The target is a DUF4911 domain-containing protein from Geobacter: MTAPREAFRSFQVARKDIAYLHFVLESYEGLAVLSSADKSNGTVTVRYPSDLTETVNELLTALGTEIALKKVQGDGKQEICSTR

The starting design is a 94-residue minibinder: SVMRQLYKRNGKLAEHYIRLDKMEPTKERDAYMAQKASYSQQAGDIVMRIEEAEEAGSEGAMKEKAKLEKQGEALIKKMDALAAEMAAFLKANQ

Modelled complex:
């Protein structure tokens, strides 16, 4: 499948940290968009252009030292249209 | 606006934070990272509460917004000082 060049990362994040995550992503002028798939579960999805994957990864790695960002668990990983 | 200024300062601190995260841990590096985390959390909280007050729109909410804006102005000064210290530290440790 030839998909748009977008990538997605999903995390379990405490409810209190969702607003902070949004604030941090917005601070990087259009780098990534936060999409909440299920507020009751605290699962959020970060969507960004795939050519910015390294920058987003660096930001999320650094942010992981501030708040708990737990990768979404499942039977397998969610499929991403553009694999890294 | 105070919210726009907080976003701008947080972006600058986050930029420095990423660089610090890549360095070998030291007591000084860790202290800067902790301070950034504290200021960024405060900034995000102020922005969220201002947005909530704007949506509510009541007279009490507008008084709360004004109080939050003053807190934001004080925080901006602290964020600017921290950004300068982080930049100097990063330059000295290139």
């Amino acid at each position: 499948m030839t998909a748009p060049r977008e990538a997605f990362r999903s995390f379990q994040v405490a409810r209190k940290d969702i607003a902070y995550l949004h604030f941090v992503l917005e601070s990087y002028e259009g780098l990534a968009v936060l999409s909440s798939a299920d507020k009751s579960n605290g699962t959020v999805t970060v969507r960004y252009p795939s050519d910015l994957t390294e920058t987003v990864n660096e930001l999320l790695t650094a942010l992981g030292t501030e708040i708990a960002l737990k990768k979404v668990q499942g039977d397998g990983k969610q499929e991403i249209c553009s694999t890294r | 606006s105070v919210m726009r200024q907080l976003y701008k300062r947080n972006g600058k601190l986050a930029e420095h934070y990423i660089r610090l995260d890549k360095m070998e841990p030291t007591k000084e590096r860790d202290a800067y990272m902790a301070q950034k985390a504290s200021y960024s959390q405060q900034a995000g909280d102020i922005v969220m509460r201002i947005e909530e007050a704007e949506e509510a729109g009541s007279e009490g909410a507008m008084k709360e917004k004004a109080k939050l804006e003053k807190q934001g102005e004080a925080l901006i000064k602290k964020m600017d000082a921290l950004a300068a210290e982080m930049a100097a530290f990063l330059k000295a440790n290139q």

The site is mostly helical. One stretch of the target presents Ala19, Tyr20, Phe23, Val24, Glu26 and Ser27, followed by Tyr28 in a loop. Another runs from Glu58 to Ile67. The binder faces both with its first two helices and begins as the current lead. All structures and effects described here come from computational prediction, not measurement.

## Positions 15 and 43

This variant has arginine in place of Glu15, whose backbone hydrogen-bonds to target Tyr28, and phenylalanine in place of Ala43, which rests on target Phe23. The predicted effect on binding is strongly detrimental. No reliable bound arrangement emerges. A large ring at 43 may crowd Phe23, but the two mutations cannot be judged separately.

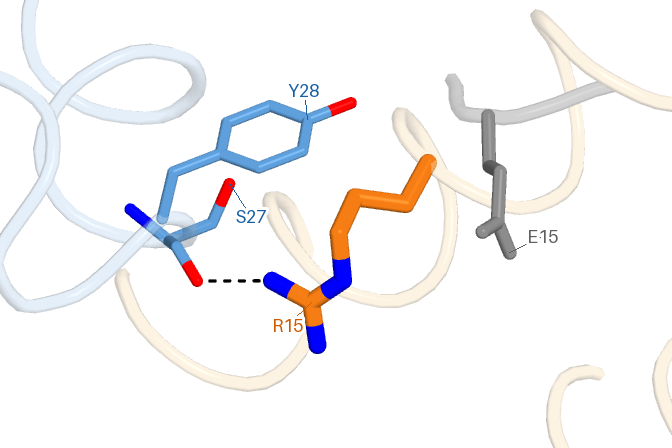
Arginine in place of Glu15 near target Ser27 and Tyr28, with the old side chain gray, the new one orange and target residues blue, as in all close-ups. Here and below, any dashes link polar atoms that lie close in one sampled model; the text goes by what most predictions agree on, which may be fewer bonds.

## Positions 7 and 22

Asparagine goes in place of Tyr7, which lies against target Phe23 and Glu26, and proline in place of Lys22, which forms a salt bridge with target Glu58. Applied to this binder, the pair is predicted to be very harmful to binding. The model cannot dock it with confidence. Lost aromatic packing, lost charge pairing and proline's disruption of helices could each contribute.

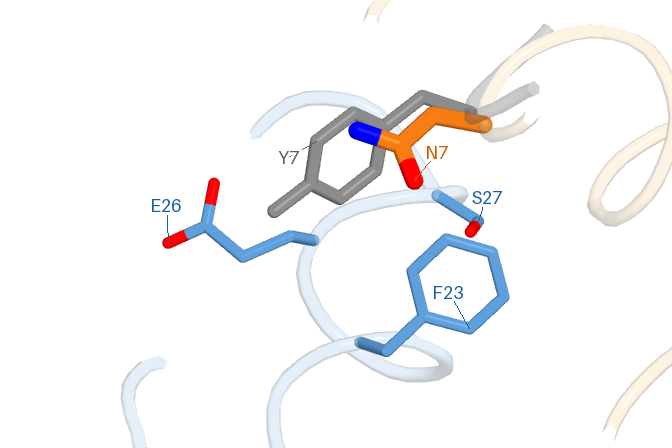
Asparagine in place of Tyr7, overlaid on the earlier design's pose, with target Phe23, Glu26 and Ser27.

## Position 15

Here lysine is in place of Glu15, the backbone partner of target Tyr28. According to the prediction, this makes the binder better at holding the target, and the variant becomes the current lead. Lys15 packs against Tyr28. Its long hydrocarbon stem probably suits the ring, and its charge may suit an acidic neighborhood that includes target Glu29.

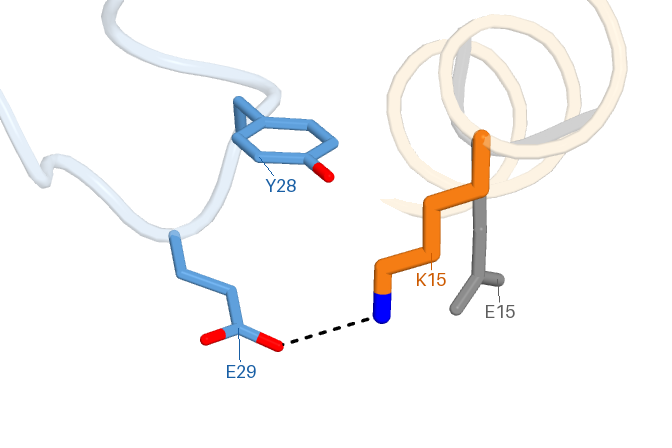
Lysine in place of Glu15, with target Tyr28 and Glu29.

## Position 44

The mutation is serine in place of Gly44, a second-helix residue that only grazes target Phe23. For this variant, the predicted strength of binding grows, and Ser44 joins Lys15 in the current lead. Serine reaches both Tyr20 and Phe23 on the target. It likely fills a small gap, and may steady the helix better than flexible glycine.

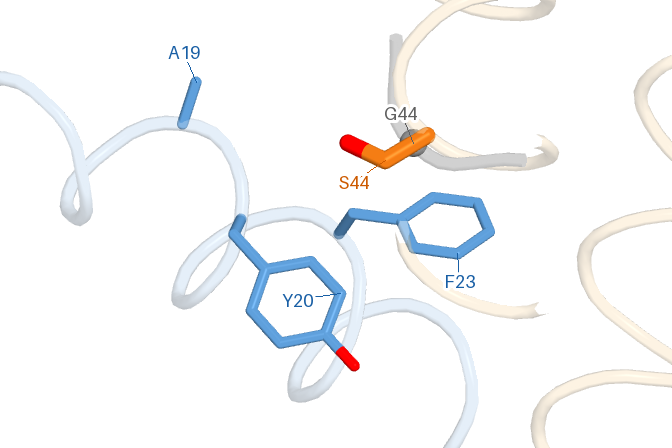
Serine in place of Gly44, with target Ala19, Tyr20 and Phe23.

## Positions 18 and 44

Phenylalanine goes in place of Ile18, now touching target Tyr28, Glu58 and Leu59, and lysine in place of Ser44, beside target Tyr20 and Phe23. Introduced together, they are a major predicted setback for binding. The complex has no dependable placement. Either a rigid ring at 18 or a partly buried charge at 44 could be responsible.

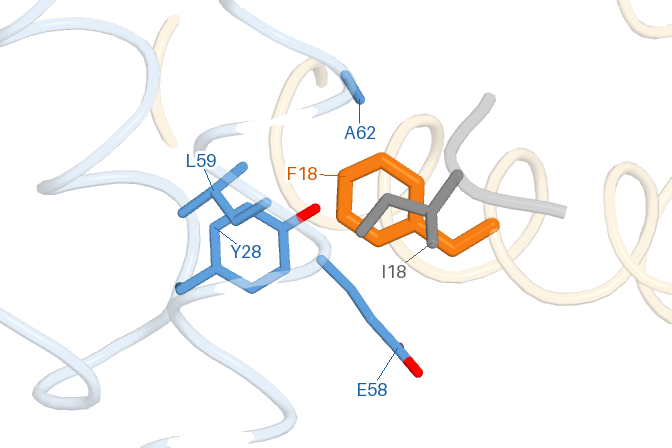
Phenylalanine in place of Ile18, with target Tyr28, Glu58, Leu59 and Ala62.

## Position 44 again

This variant carries phenylalanine in place of Ser44, which meets target Tyr20 and Phe23. The computed effect on binding is neutral, so the current lead keeps serine. The ring adds contact with target Ala19, while binder Ala14 loses touch with target Tyr28. The gain and loss may cancel.

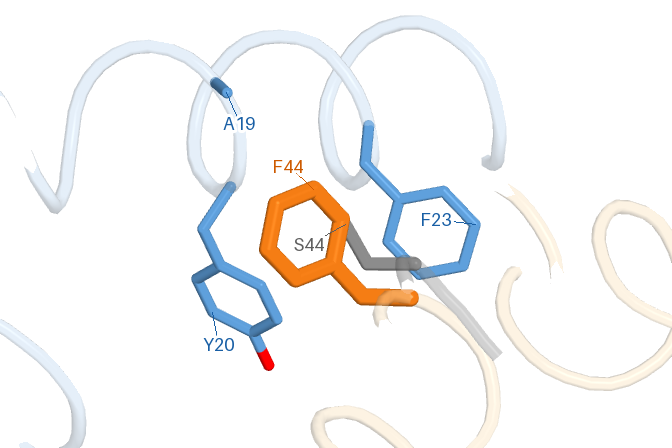
Phenylalanine in place of Ser44, with target Ala19, Tyr20 and Phe23.

## Positions 10 and 22

Histidine goes in place of Asn10, which touches target Phe23 and hydrogen-bonds to target Ser27, and glutamate in place of Lys22, the partner of target Glu58. The pair is predicted to be severely detrimental to binding. His10 keeps those interactions and adds target Val24, but Glu22 puts a negative charge beside Glu58, and binder residues 7, 18 and 21 lose contacts. Repulsion is the likelier cause, though neither mutation is tested alone.

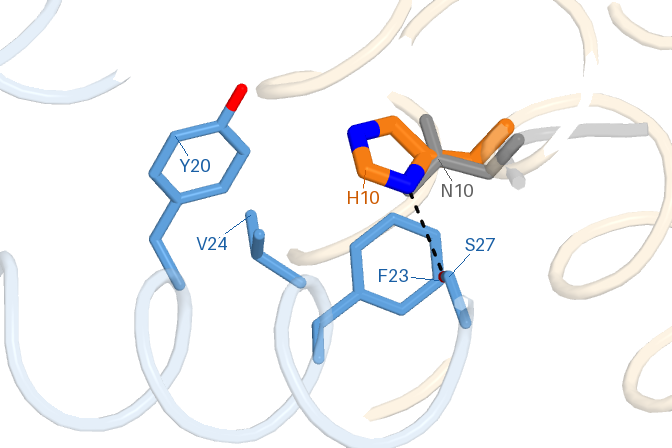
Histidine in place of Asn10, with target Tyr20, Phe23, Val24 and Ser27.

## Position 41

Here arginine is in place of Gln41, which leans on target Tyr20. According to the prediction, the binder is no better or worse at holding the target, and glutamine stays. Arg41 keeps Tyr20 and adds a salt bridge to target Asp17. Such a bridge may earn little where water competes for both charges.

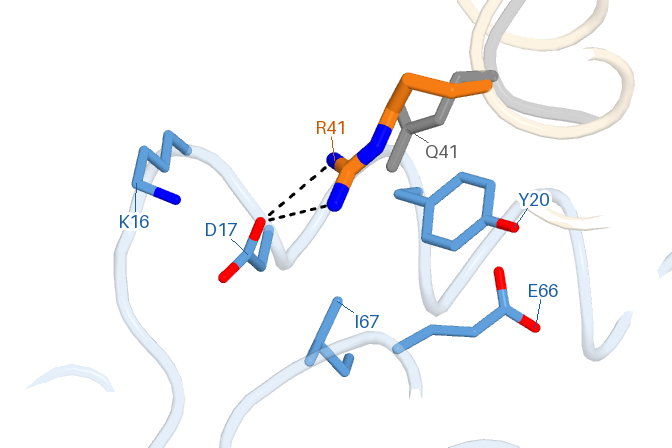
Arginine in place of Gln41, with target Lys16, Asp17, Tyr20, Glu66 and Ile67.

## Position 21

The mutation is threonine in place of Asp21, which sits against target Ala62. The predicted strength of binding persists, and the current lead is unchanged. Thr21 makes the same contact, although binder Tyr7 slips off target Ser27. Touching a small alanine apparently needs no charge.

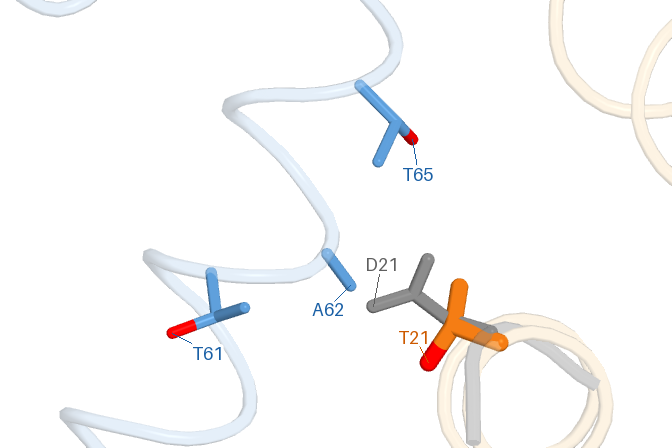
Threonine in place of Asp21, with target Thr61, Ala62 and Thr65.

## Position 37

This variant has tyrosine in place of Ala37, a second-helix neighbor of target Glu66. It is a neutral change for modelled binding and is not carried forward. Tyr37 retains Glu66 and reaches target Tyr20, so the ring seems to find room without adding useful grip.

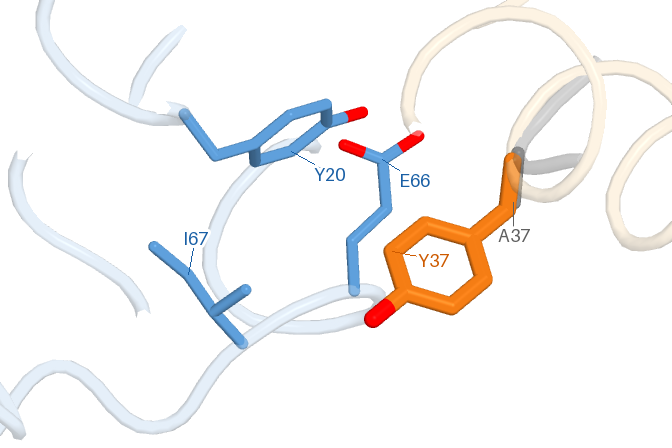
Tyrosine in place of Ala37, with target Tyr20, Glu66 and Ile67.

## Position 37 again

Next comes leucine in place of Ala37, again opposite target Glu66. The predicted effect on binding is detrimental, and alanine stays. Leu37 contacts only Glu66. Size alone cannot explain this, since tyrosine is tolerated. Leucine may shield the carboxylate from water without tyrosine's compensating reach to Tyr20.

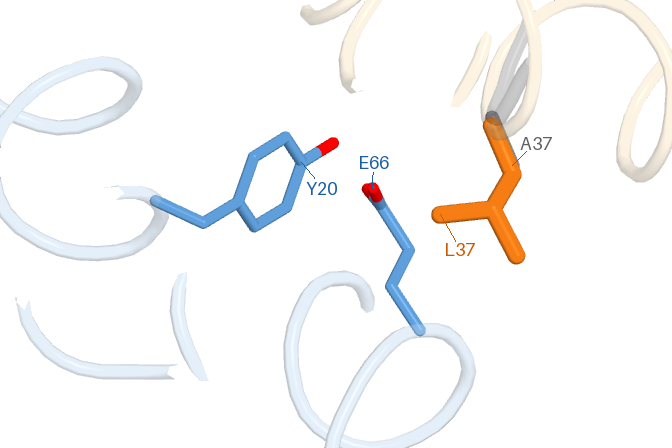
Leucine in place of Ala37, with target Tyr20 and Glu66.

## Position 18

Here tyrosine is in place of Ile18, which nestles among target Tyr28, Glu58 and Leu59. Applied to this binder, it is predicted to be highly detrimental to binding. Tyr18 leaves all three for target Ala62, and binder Lys15, Asp21 and Lys22 lose packing too. The ring seems too bulky and disturbs the surrounding helix contacts, which could also explain the earlier variant containing Phe18.

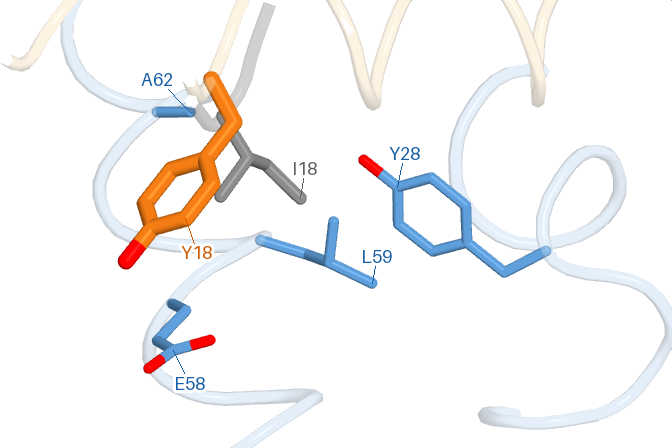
Tyrosine in place of Ile18, with target Tyr28, Glu58, Leu59 and Ala62.

## Back to position 44

The mutation is valine in place of Ser44, next to target Tyr20 and Phe23. According to the prediction, it makes the binder far worse at holding the target. Val44 gains target Ala19, but binder Val47 loses target Phe23 and binder Tyr7 loses target Ser27. Since the larger phenylalanine is tolerated, shape is the probable problem: valine branches right beside the backbone, where its bulk cannot swing away.

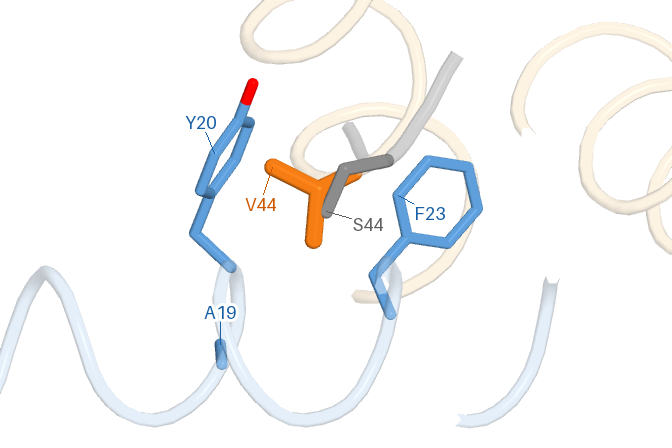
Valine in place of Ser44, with target Ala19, Tyr20 and Phe23.

## Positions 7 and 14

Lysine goes in place of Tyr7, now against target Phe23, Glu26 and Ser27, and leucine in place of Ala14, which touches target Tyr28. For this variant, the predicted strength of binding grows, and it becomes the current lead. Lys7 keeps Phe23 and forms a salt bridge with Glu26. Leu14 reaches target Val24, Tyr28 and Leu59, linking both stretches of the site. Charge pairing and fuller hydrophobic packing are both plausible causes, and their shares are unknown.

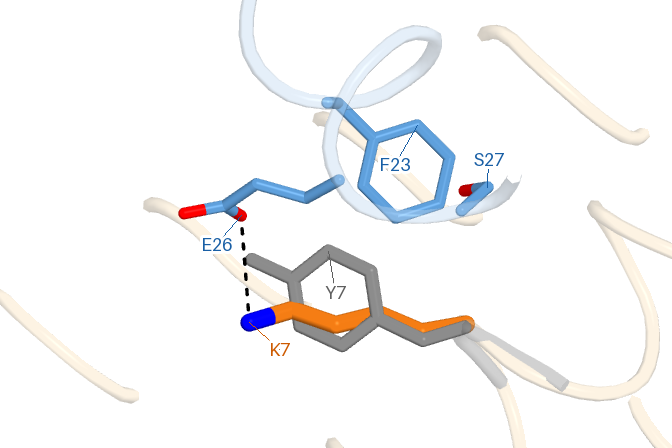
Lysine in place of Tyr7, with target Phe23, Glu26 and Ser27.

## Positions 21 and 43

This variant has asparagine in place of Asp21, on target Ala62, and glycine in place of Ala43, on target Phe23. Together they are a neutral change for predicted binding, and neither is kept. Asn21 holds Ala62, while Gly43 scarcely reaches Phe23. Binder Tyr17 gains a hydrogen bond to target Glu66 and binder Leu14 loses target Leu59, perhaps an even trade.

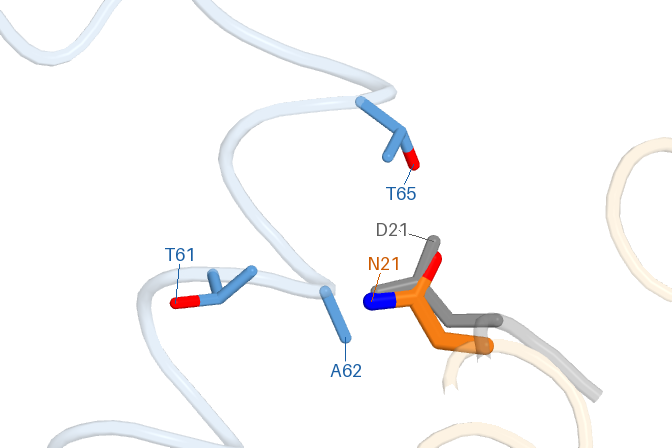
Asparagine in place of Asp21, with target Thr61, Ala62 and Thr65.

## Position 59

Here lysine is in place of the binder's Glu59, a third-helix residue with no lasting target contact. The computed effect on binding is neutral, and glutamate stays. Lys59 makes no lasting contact either, so the charge reversal is probably too remote to matter.

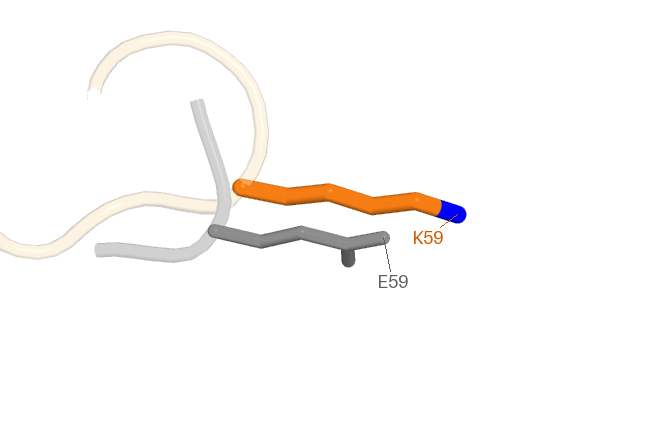
Lysine in place of binder Glu59, with no target residue near enough to draw.

## Positions 17 and 43

Phenylalanine goes in place of Tyr17, which lies on target Ala62 and Glu66 and hydrogen-bonds to target Thr65, and glycine in place of Ala43, beside target Phe23. The pair is predicted to be neutral for binding and is not adopted. Phe17 gives up the hydrogen bond but adds target Leu63, while Gly43 hardly meets Phe23. Binder Lys7 gains packing on target Glu26, and binder Leu14 loses target Leu59. The ring at 17 may matter more than its hydroxyl.

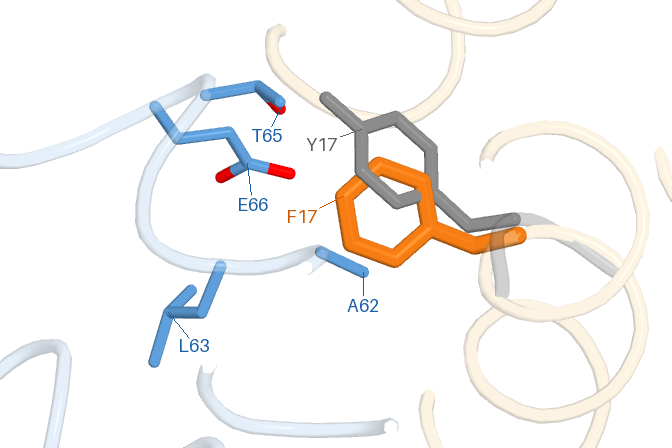
Phenylalanine in place of Tyr17, with target Ala62, Leu63, Thr65 and Glu66.

## Position 21 again

This variant has only asparagine in place of Asp21, which touches target Ala62. According to the prediction, it holds the target no better or worse, so aspartate stays. Asn21 keeps Ala62. The Tyr17 bond to target Glu66 appears again and Leu14 again leaves target Leu59, so those shifts do not require Gly43.

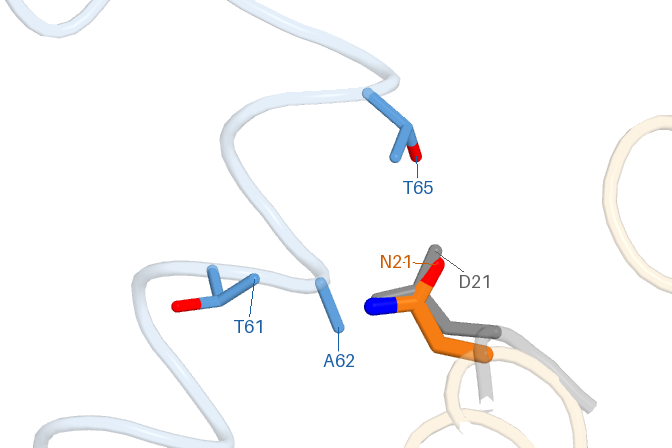
Asparagine in place of Asp21, with target Thr61, Ala62 and Thr65.

## What the target wants

The best design carries Lys7, Leu14, Lys15 and Ser44. Its interface is modelled with confidence, and it is predicted to bind far better than the starting design.

Its sequence is: SVMRQLKKRNGKLLKHYIRLDKMEPTKERDAYMAQKASYSQQASDIVMRIEEAEEAGSEGAMKEKAKLEKQGEALIKKMDALAAEMAAFLKANQ

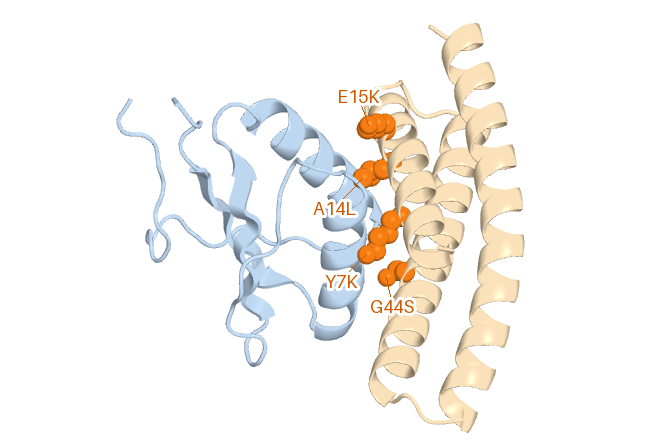
The final complex, with the target pale blue, the binder pale orange and the mutated side chains as orange spheres.

The predictions favor aliphatic side chains in the middle of the binder's first helix: Leu14 against target Val24, Tyr28 and Leu59, and Ile18 against Leu59. Lys15 covers target Tyr28, Asn10 hydrogen-bonds to target Ser27, and an aromatic ring at 17 lies over target Ala62 and Glu66. Around this core, binder Lys7, Lys22 and Lys36 pair with target Glu26, Glu58 and Glu66, respectively. The support for Lys7 and Leu14 is joint, and Lys36 is never varied.

On the second helix, the favored design meets target Tyr20 and Phe23 with modest side chains: Ser40, Gln41, Ala43, Ser44 and Val47. Positions 21 and 41 accept the polar alternatives tried, with no predicted gain.

The predictions disfavor tyrosine at 18, valine at 44 and leucine at 37. Proline or glutamate at 22, phenylalanine at 18 or 43, and lysine at 44 are also suspect, though seen only in paired mutations. Extra contacts alone do not ensure better predicted binding, especially when they cost contacts elsewhere.